# Fitting a minibinder to Halomonas Cas2

This site on the CRISPR-associated endonuclease Cas2 from Halomonas poses a mixed chemical problem. Arginines, histidines and aspartates share the surface with methionines, leucines and other nonpolar residues, so a binder has to cover oily side chains while leaving charged ones a partner or access to water.

Target sequence: MAVTGVNWLVCYDIRDSRRLRRVHRCCRHWGMPLQRSVFACALKAEDLGVMIEELRSLMDEGEDDVRLYPIEDLANAIIQGTTRLPLMVESLIRMQQQGIVDDDREPEG

Starting binder, with 71 residues and four helices: MLTDKELAKKIIKFLRKYVKTKEYKKMIMEEFGLNADEDTPELIERIIEQYAIHLDALPGDELREIFEKAQ

Backbone model:
Amino acid sequence: MAVTGVNWLVCYDIRDSRRLRRVHRCCRHWGMPLQRSVFACALKAEDLGVMIEELRSLMDEGEDDVRLYPIEDLANAIIQGTTRLPLMVESLIRMQQQGIVDDDREPEG
Amino acid sequence: MLTDKELAKKIIKFLRKYVKTKEYKKMIMEEFGLNADEDTPELIERIIEQYAIHLDALPGDELREIFEKAQ
């Protein structure tokens, strides 16, 4: 078992555009986007605590909603089934179709 | 044949190139409403780290399918 921490599904509904941009920045620091306003974050317990405090400082608890759910890894995530192809995988497929990614060659400097 | 770890490393290599492209920045705005224009190198490394963790959790046959489609 790799030492990666626990996966968290972080979901938010932020009512103000300025607060939303700040929440976006926070979530991008801690996780990978799955869909609008939903991130998958692989976090150790200490990092989870840091993220929770950051989100609390960025949100308006009277207007906004932030929820964090512990989940298994994405291979077994429940989307009434399995999601194993997050947007990054779809993006790789698109790049190959456009010739942007060289899968057999050394990376260029 | 590549091991699952070697395959994941190749996919991450492709992602490191992809996240710097205009195509990625357009996609992430269109699909997620996220602005990537101001991504710092530090943030990019965090993003890649998270992607790598989640890719490492995928079964090897799915990793191979992803890699083959990326070719």

All structures and outcomes here are computed, so they are plausible estimates rather than measurements. Each candidate is made from the running best, initially the starting binder, and compared with it.

## Helices 1 and 2 and their surroundings

How does A to S at position 36, in the loop after helix 2, alter the interaction?

Prediction: It is diminished. Binder A36 only grazes target R28, and with serine there is no reliable pose. So light a contact does not explain the loss.

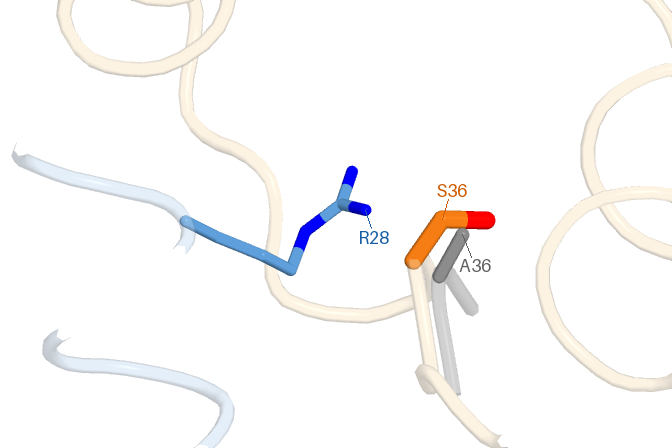
A to S at position 36 beside target R28, with the old side chain gray, the new one orange and target residues blue. Here and below, any dashes link polar atoms that lie close in one sampled model; some don't hold up in repeat predictions, and the text doesn't count them.

Is I to V at position 28, in helix 2, worth making?

Prediction: Not for binding, as little change is expected. Isoleucine brushes target R28 and P33, while valine packs against R28. Binder E31 gains a salt bridge to target R36 and binder F32 trades packing partners, so gains and losses may cancel. The mutation is not kept.

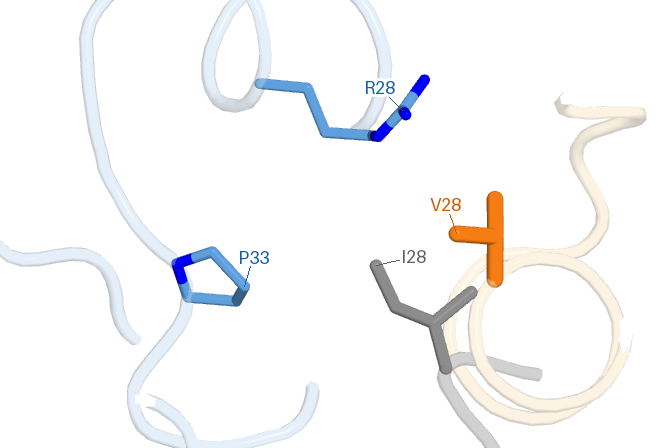
I to V at position 28, with target R28 and P33.

Would Y to H at position 18 in helix 1, together with K to R at position 69 in helix 4, destabilise the complex?

Prediction: Yes, probably severely. Binder Y18 rests on target S91 and M95, while binder K69 hardly reaches target I93. The candidate cannot be placed with confidence. The smaller, more polar histidine may suit the methionine poorly, but neither mutation is tested alone.

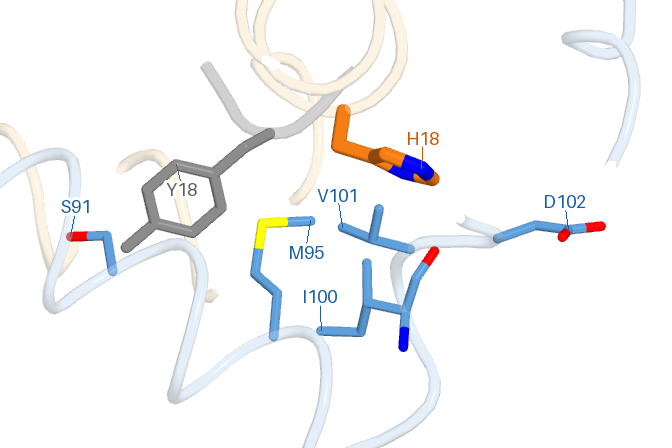
Y to H at position 18, overlaid on the earlier pose near target S91 and M95.

What do F to S at position 32 in helix 2 and D to Y at position 39 in the following loop do to the interaction?

Prediction: They greatly weaken it. Binder F32 packs against target P33, L34, Q35 and L87, and binder D39 forms a salt bridge with target R28. Without the ring and the charge, no dependable pose emerges. Either loss could be responsible.

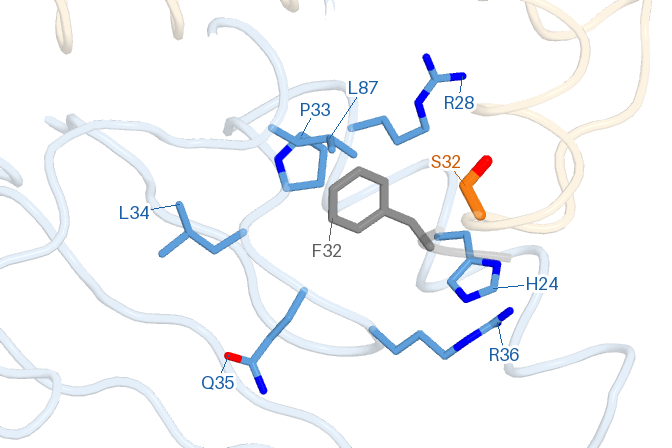
F to S at position 32, overlaid on the earlier pose near target P33, L34, Q35 and L87.

Is Y to F at position 18 worthwhile?

Prediction: Probably, yes, as a gain in binding is expected. The ring keeps target M95 and exchanges target S91 for L92, which suggests that shedding the hydroxyl suits this nonpolar patch. A backbone hydrogen bond with target R36 also passes from binder E30 to E31. This candidate becomes the running best.

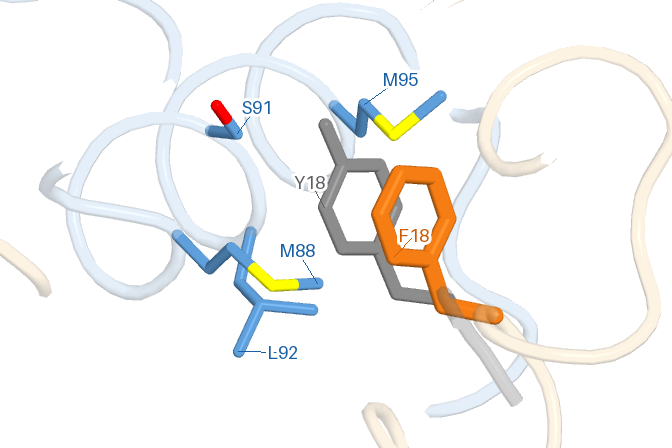
Y to F at position 18, with target M88, S91, L92 and M95.

## Helix 3 and the end of helix 2

Should L to Q at position 43, in helix 3, make the complex less stable?

Prediction: Yes, that is likely. Both side chains lie against target H29, but binder R46 loses its hydrogen bond to that histidine, and binder E31 and F32 lose contacts with target R36. Leucine may hold the surrounding interface in place better than polar glutamine does.

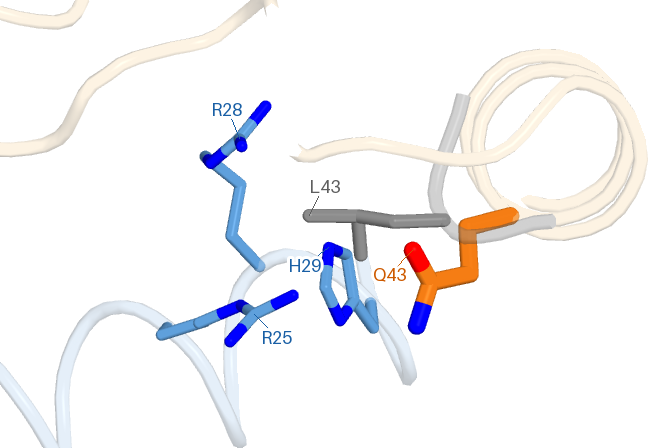
L to Q at position 43, with target R25, R28 and H29.

How does E to M at position 31, in helix 2, affect the interaction?

Prediction: It is sharply diminished. Binder E31 holds target R36 through a salt bridge and a backbone hydrogen bond. Methionine yields no trustworthy pose, plausibly because a neutral side chain cannot balance the arginine's charge.

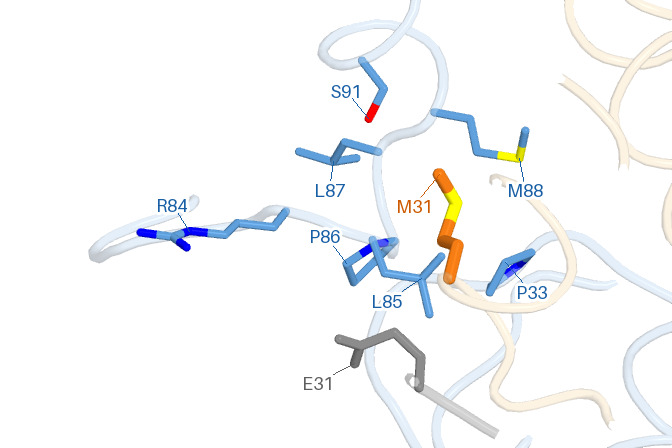
E to M at position 31, overlaid on the earlier pose near target R84, L87 and M88.

Is it worth pairing E to M at position 31 with H to Q at position 54, in helix 3?

Prediction: Probably not, as binding is expected to fall steeply. Binder M31 keeps the backbone bond to target R36 and meets target L87, but the salt bridge is gone. Binder H54 packs against target M32, A40, A42 and L74 and hydrogen-bonds to the A40 backbone. Glutamine bonds to target N7 instead and keeps only the M32 and A40 packing. Since M31 alone already fares badly, glutamine's share is unclear.

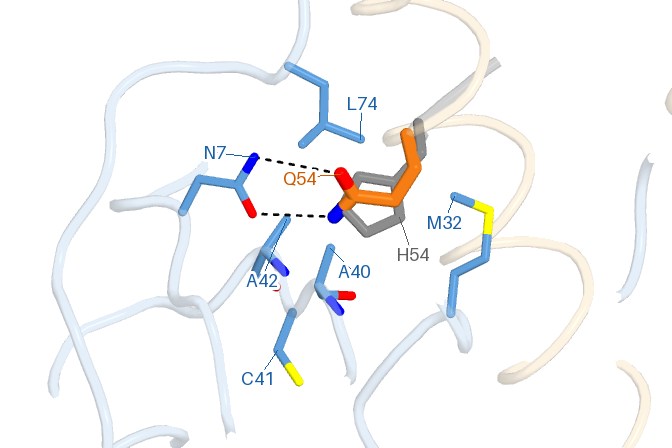
H to Q at position 54, with target N7, M32, A40, A42 and L74.

Would H to V at position 54, on its own, destabilise the complex?

Prediction: Yes, probably by a wide margin. Valine touches target V6, M32 and A40 but gives up A42, L74 and the hydrogen bond to the A40 backbone. This spot seems to need histidine's combination of a broad ring and a polar nitrogen.

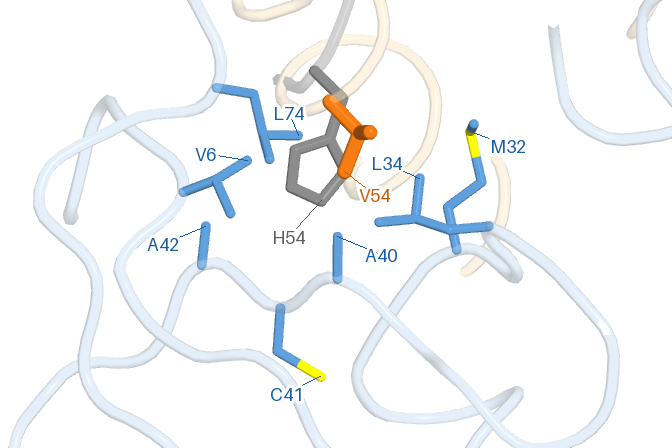
H to V at position 54, with target V6, M32, A40, A42 and L74.

How does E to H at position 31 change the interaction?

Prediction: It is much weaker. Glutamate pairs with target R36, whereas histidine leaves the binder without a convincing pose. Histidine and methionine both lack a negative charge, which points to that charge as the useful feature.

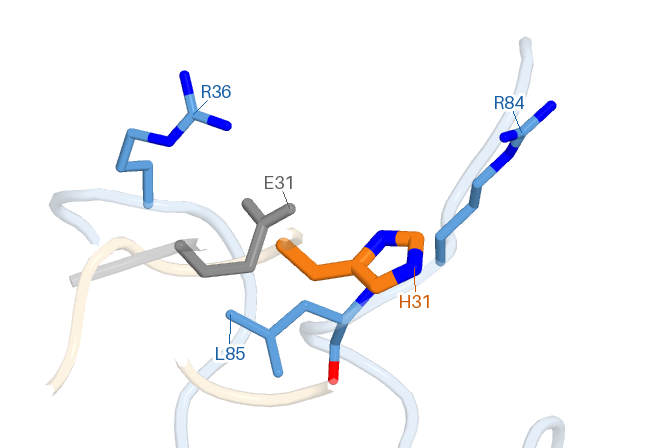
E to H at position 31, overlaid on the earlier pose near target R36, R84 and L85.

## The loops and the helices beside them

Are T to S at position 3, near the N terminus, and P to M at position 59, in the loop after helix 3, worth making together?

Prediction: Probably, yes, with stronger binding expected. Position 3 has no lasting target contact either way. Binder P59 sits on target A75, whereas methionine reaches target V89, and the pose shifts. Binder K10 and E23 gain salt bridges to target D102 and R94 respectively, and binder M27 meets target R84, while binder F18 leaves target L92 and M95. The new seating may explain the gain, though neither mutation can be credited alone. Both join F18 in the running best.

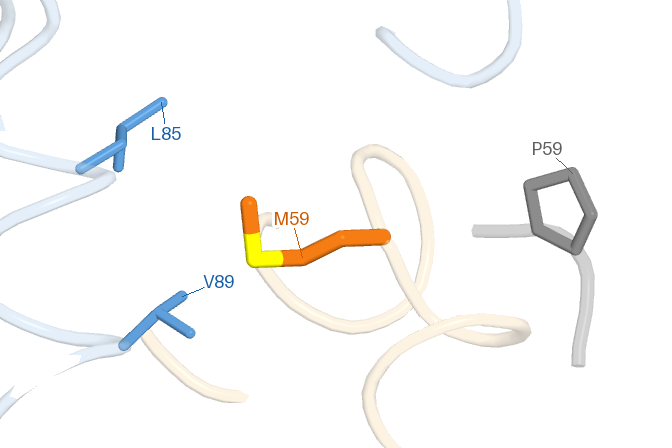
P to M at position 59, with the old binder overlaid on the new pose near target L85 and V89.

Would you expect A to I at position 57, in helix 3, to destabilise the complex?

Prediction: Yes, very substantially. Binder A57 now lies against target L74, and isoleucine gives no reliable pose. There may be too little room for a bulky, branched side chain.

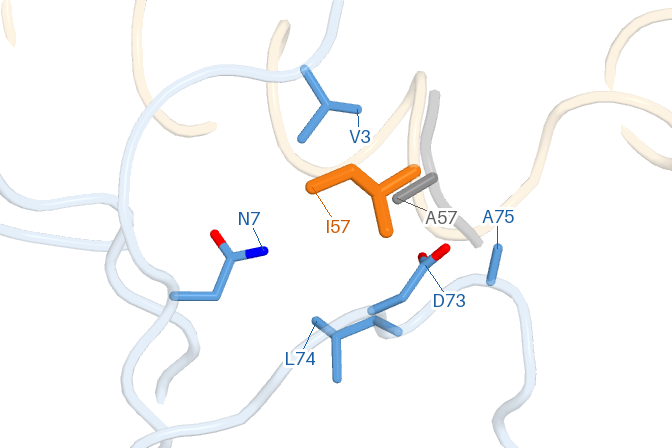
A to I at position 57, with target D73, L74 and A75.

What does A to E at position 8, in helix 1, do to the interaction?

Prediction: It enhances it. Neither side chain contacts the target steadily, and binder F67 loses its packing against target Q96, so the contacts do not explain the gain. E8 is carried into the running best.

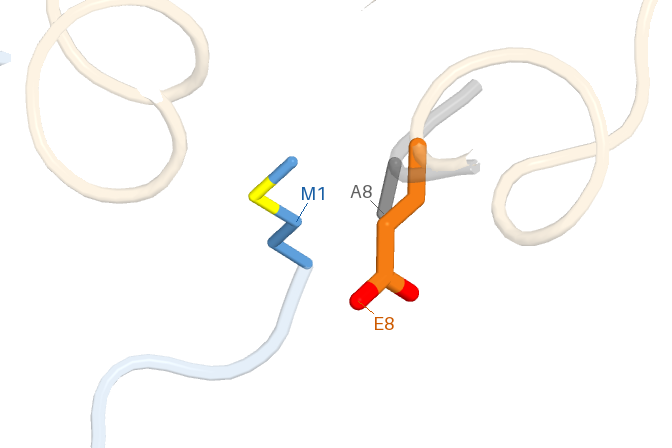
A to E at position 8, with target M1.

Is K to Y at position 17, also in helix 1, worth adopting?

Prediction: Probably not, as a large drop in binding is expected. Both residues pack against target M95 and I100, but only lysine hydrogen-bonds to the I100 backbone. The pose shifts with tyrosine, perhaps because that anchor is lost or the ring needs more space.

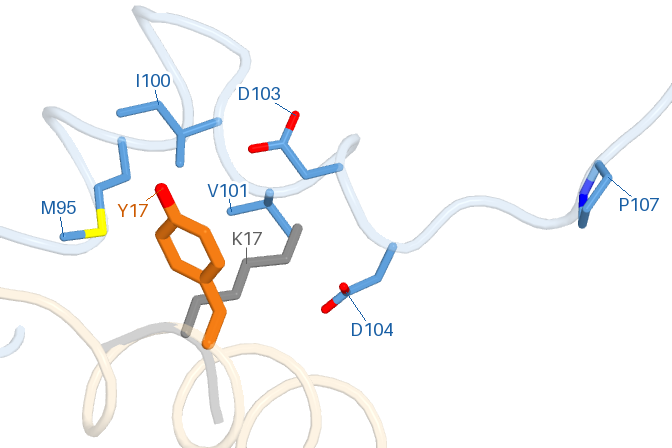
K to Y at position 17, with target M95, I100 and V101.

Would G to R at position 33, just after helix 2, make the complex less stable?

Prediction: Yes, likely far less. Binder G33 only skims target R21, and the arginine version cannot be placed confidently. Repulsion from the target's arginines is one possible cause, and loss of glycine's backbone freedom is another.

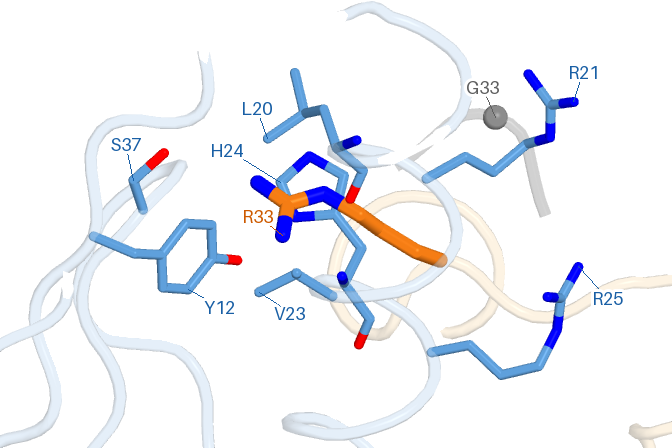
G to R at position 33, overlaid on the earlier pose near target R21, H24 and R25.

How does F to Y at position 32 alter the interaction?

Prediction: It is diminished. Binder F32 now nestles among target H24, R28, P33 and F39, while tyrosine retains only H24 and F39. The added hydroxyl may keep the ring from seating fully. The running best is unchanged.

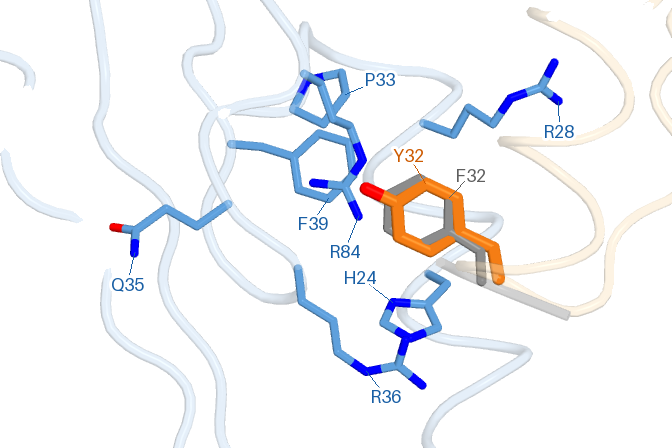
F to Y at position 32, with target H24, R28, P33 and F39.

## The whole interface

The best design combines T to S at position 3, A to E at position 8, Y to F at position 18 and P to M at position 59. It is predicted to bind far better than the starting binder, and its interface is modelled with confidence.

Final sequence: MLSDKELEKKIIKFLRKFVKTKEYKKMIMEEFGLNADEDTPELIERIIEQYAIHLDALMGDELREIFEKAQ

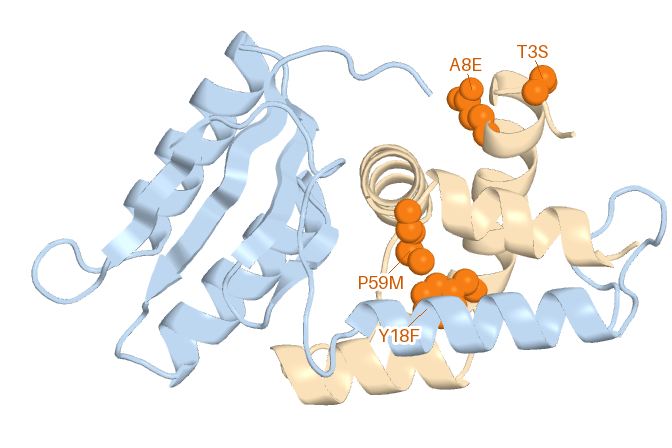
The final complex, with the target pale blue, the binder pale orange and side chains that differ from the start as orange spheres.

The predictions favor acidic side chains opposite this target's arginines. Binder E31 pairs with target R36 and R84 and has the clearest support. Binder D39 and E23 pair with target R28 and R94 respectively, though neither is tested alone. The predictions also favor side chains that both pack and hydrogen-bond to the target backbone, namely histidine at position 54 and lysine at 17.

For nonpolar packing, they favor phenylalanine over tyrosine at binder positions 18 and 32, and leucine over glutamine at 43. Methionine at 59 is supported only together with serine at 3, and glutamate at 8 helps for no evident reason. The changes to avoid are removing the charge at 31, giving up the backbone hydrogen bonds at 17 and 54, and replacing the small binder residues G33, A36 and A57 with arginine, serine and isoleucine respectively.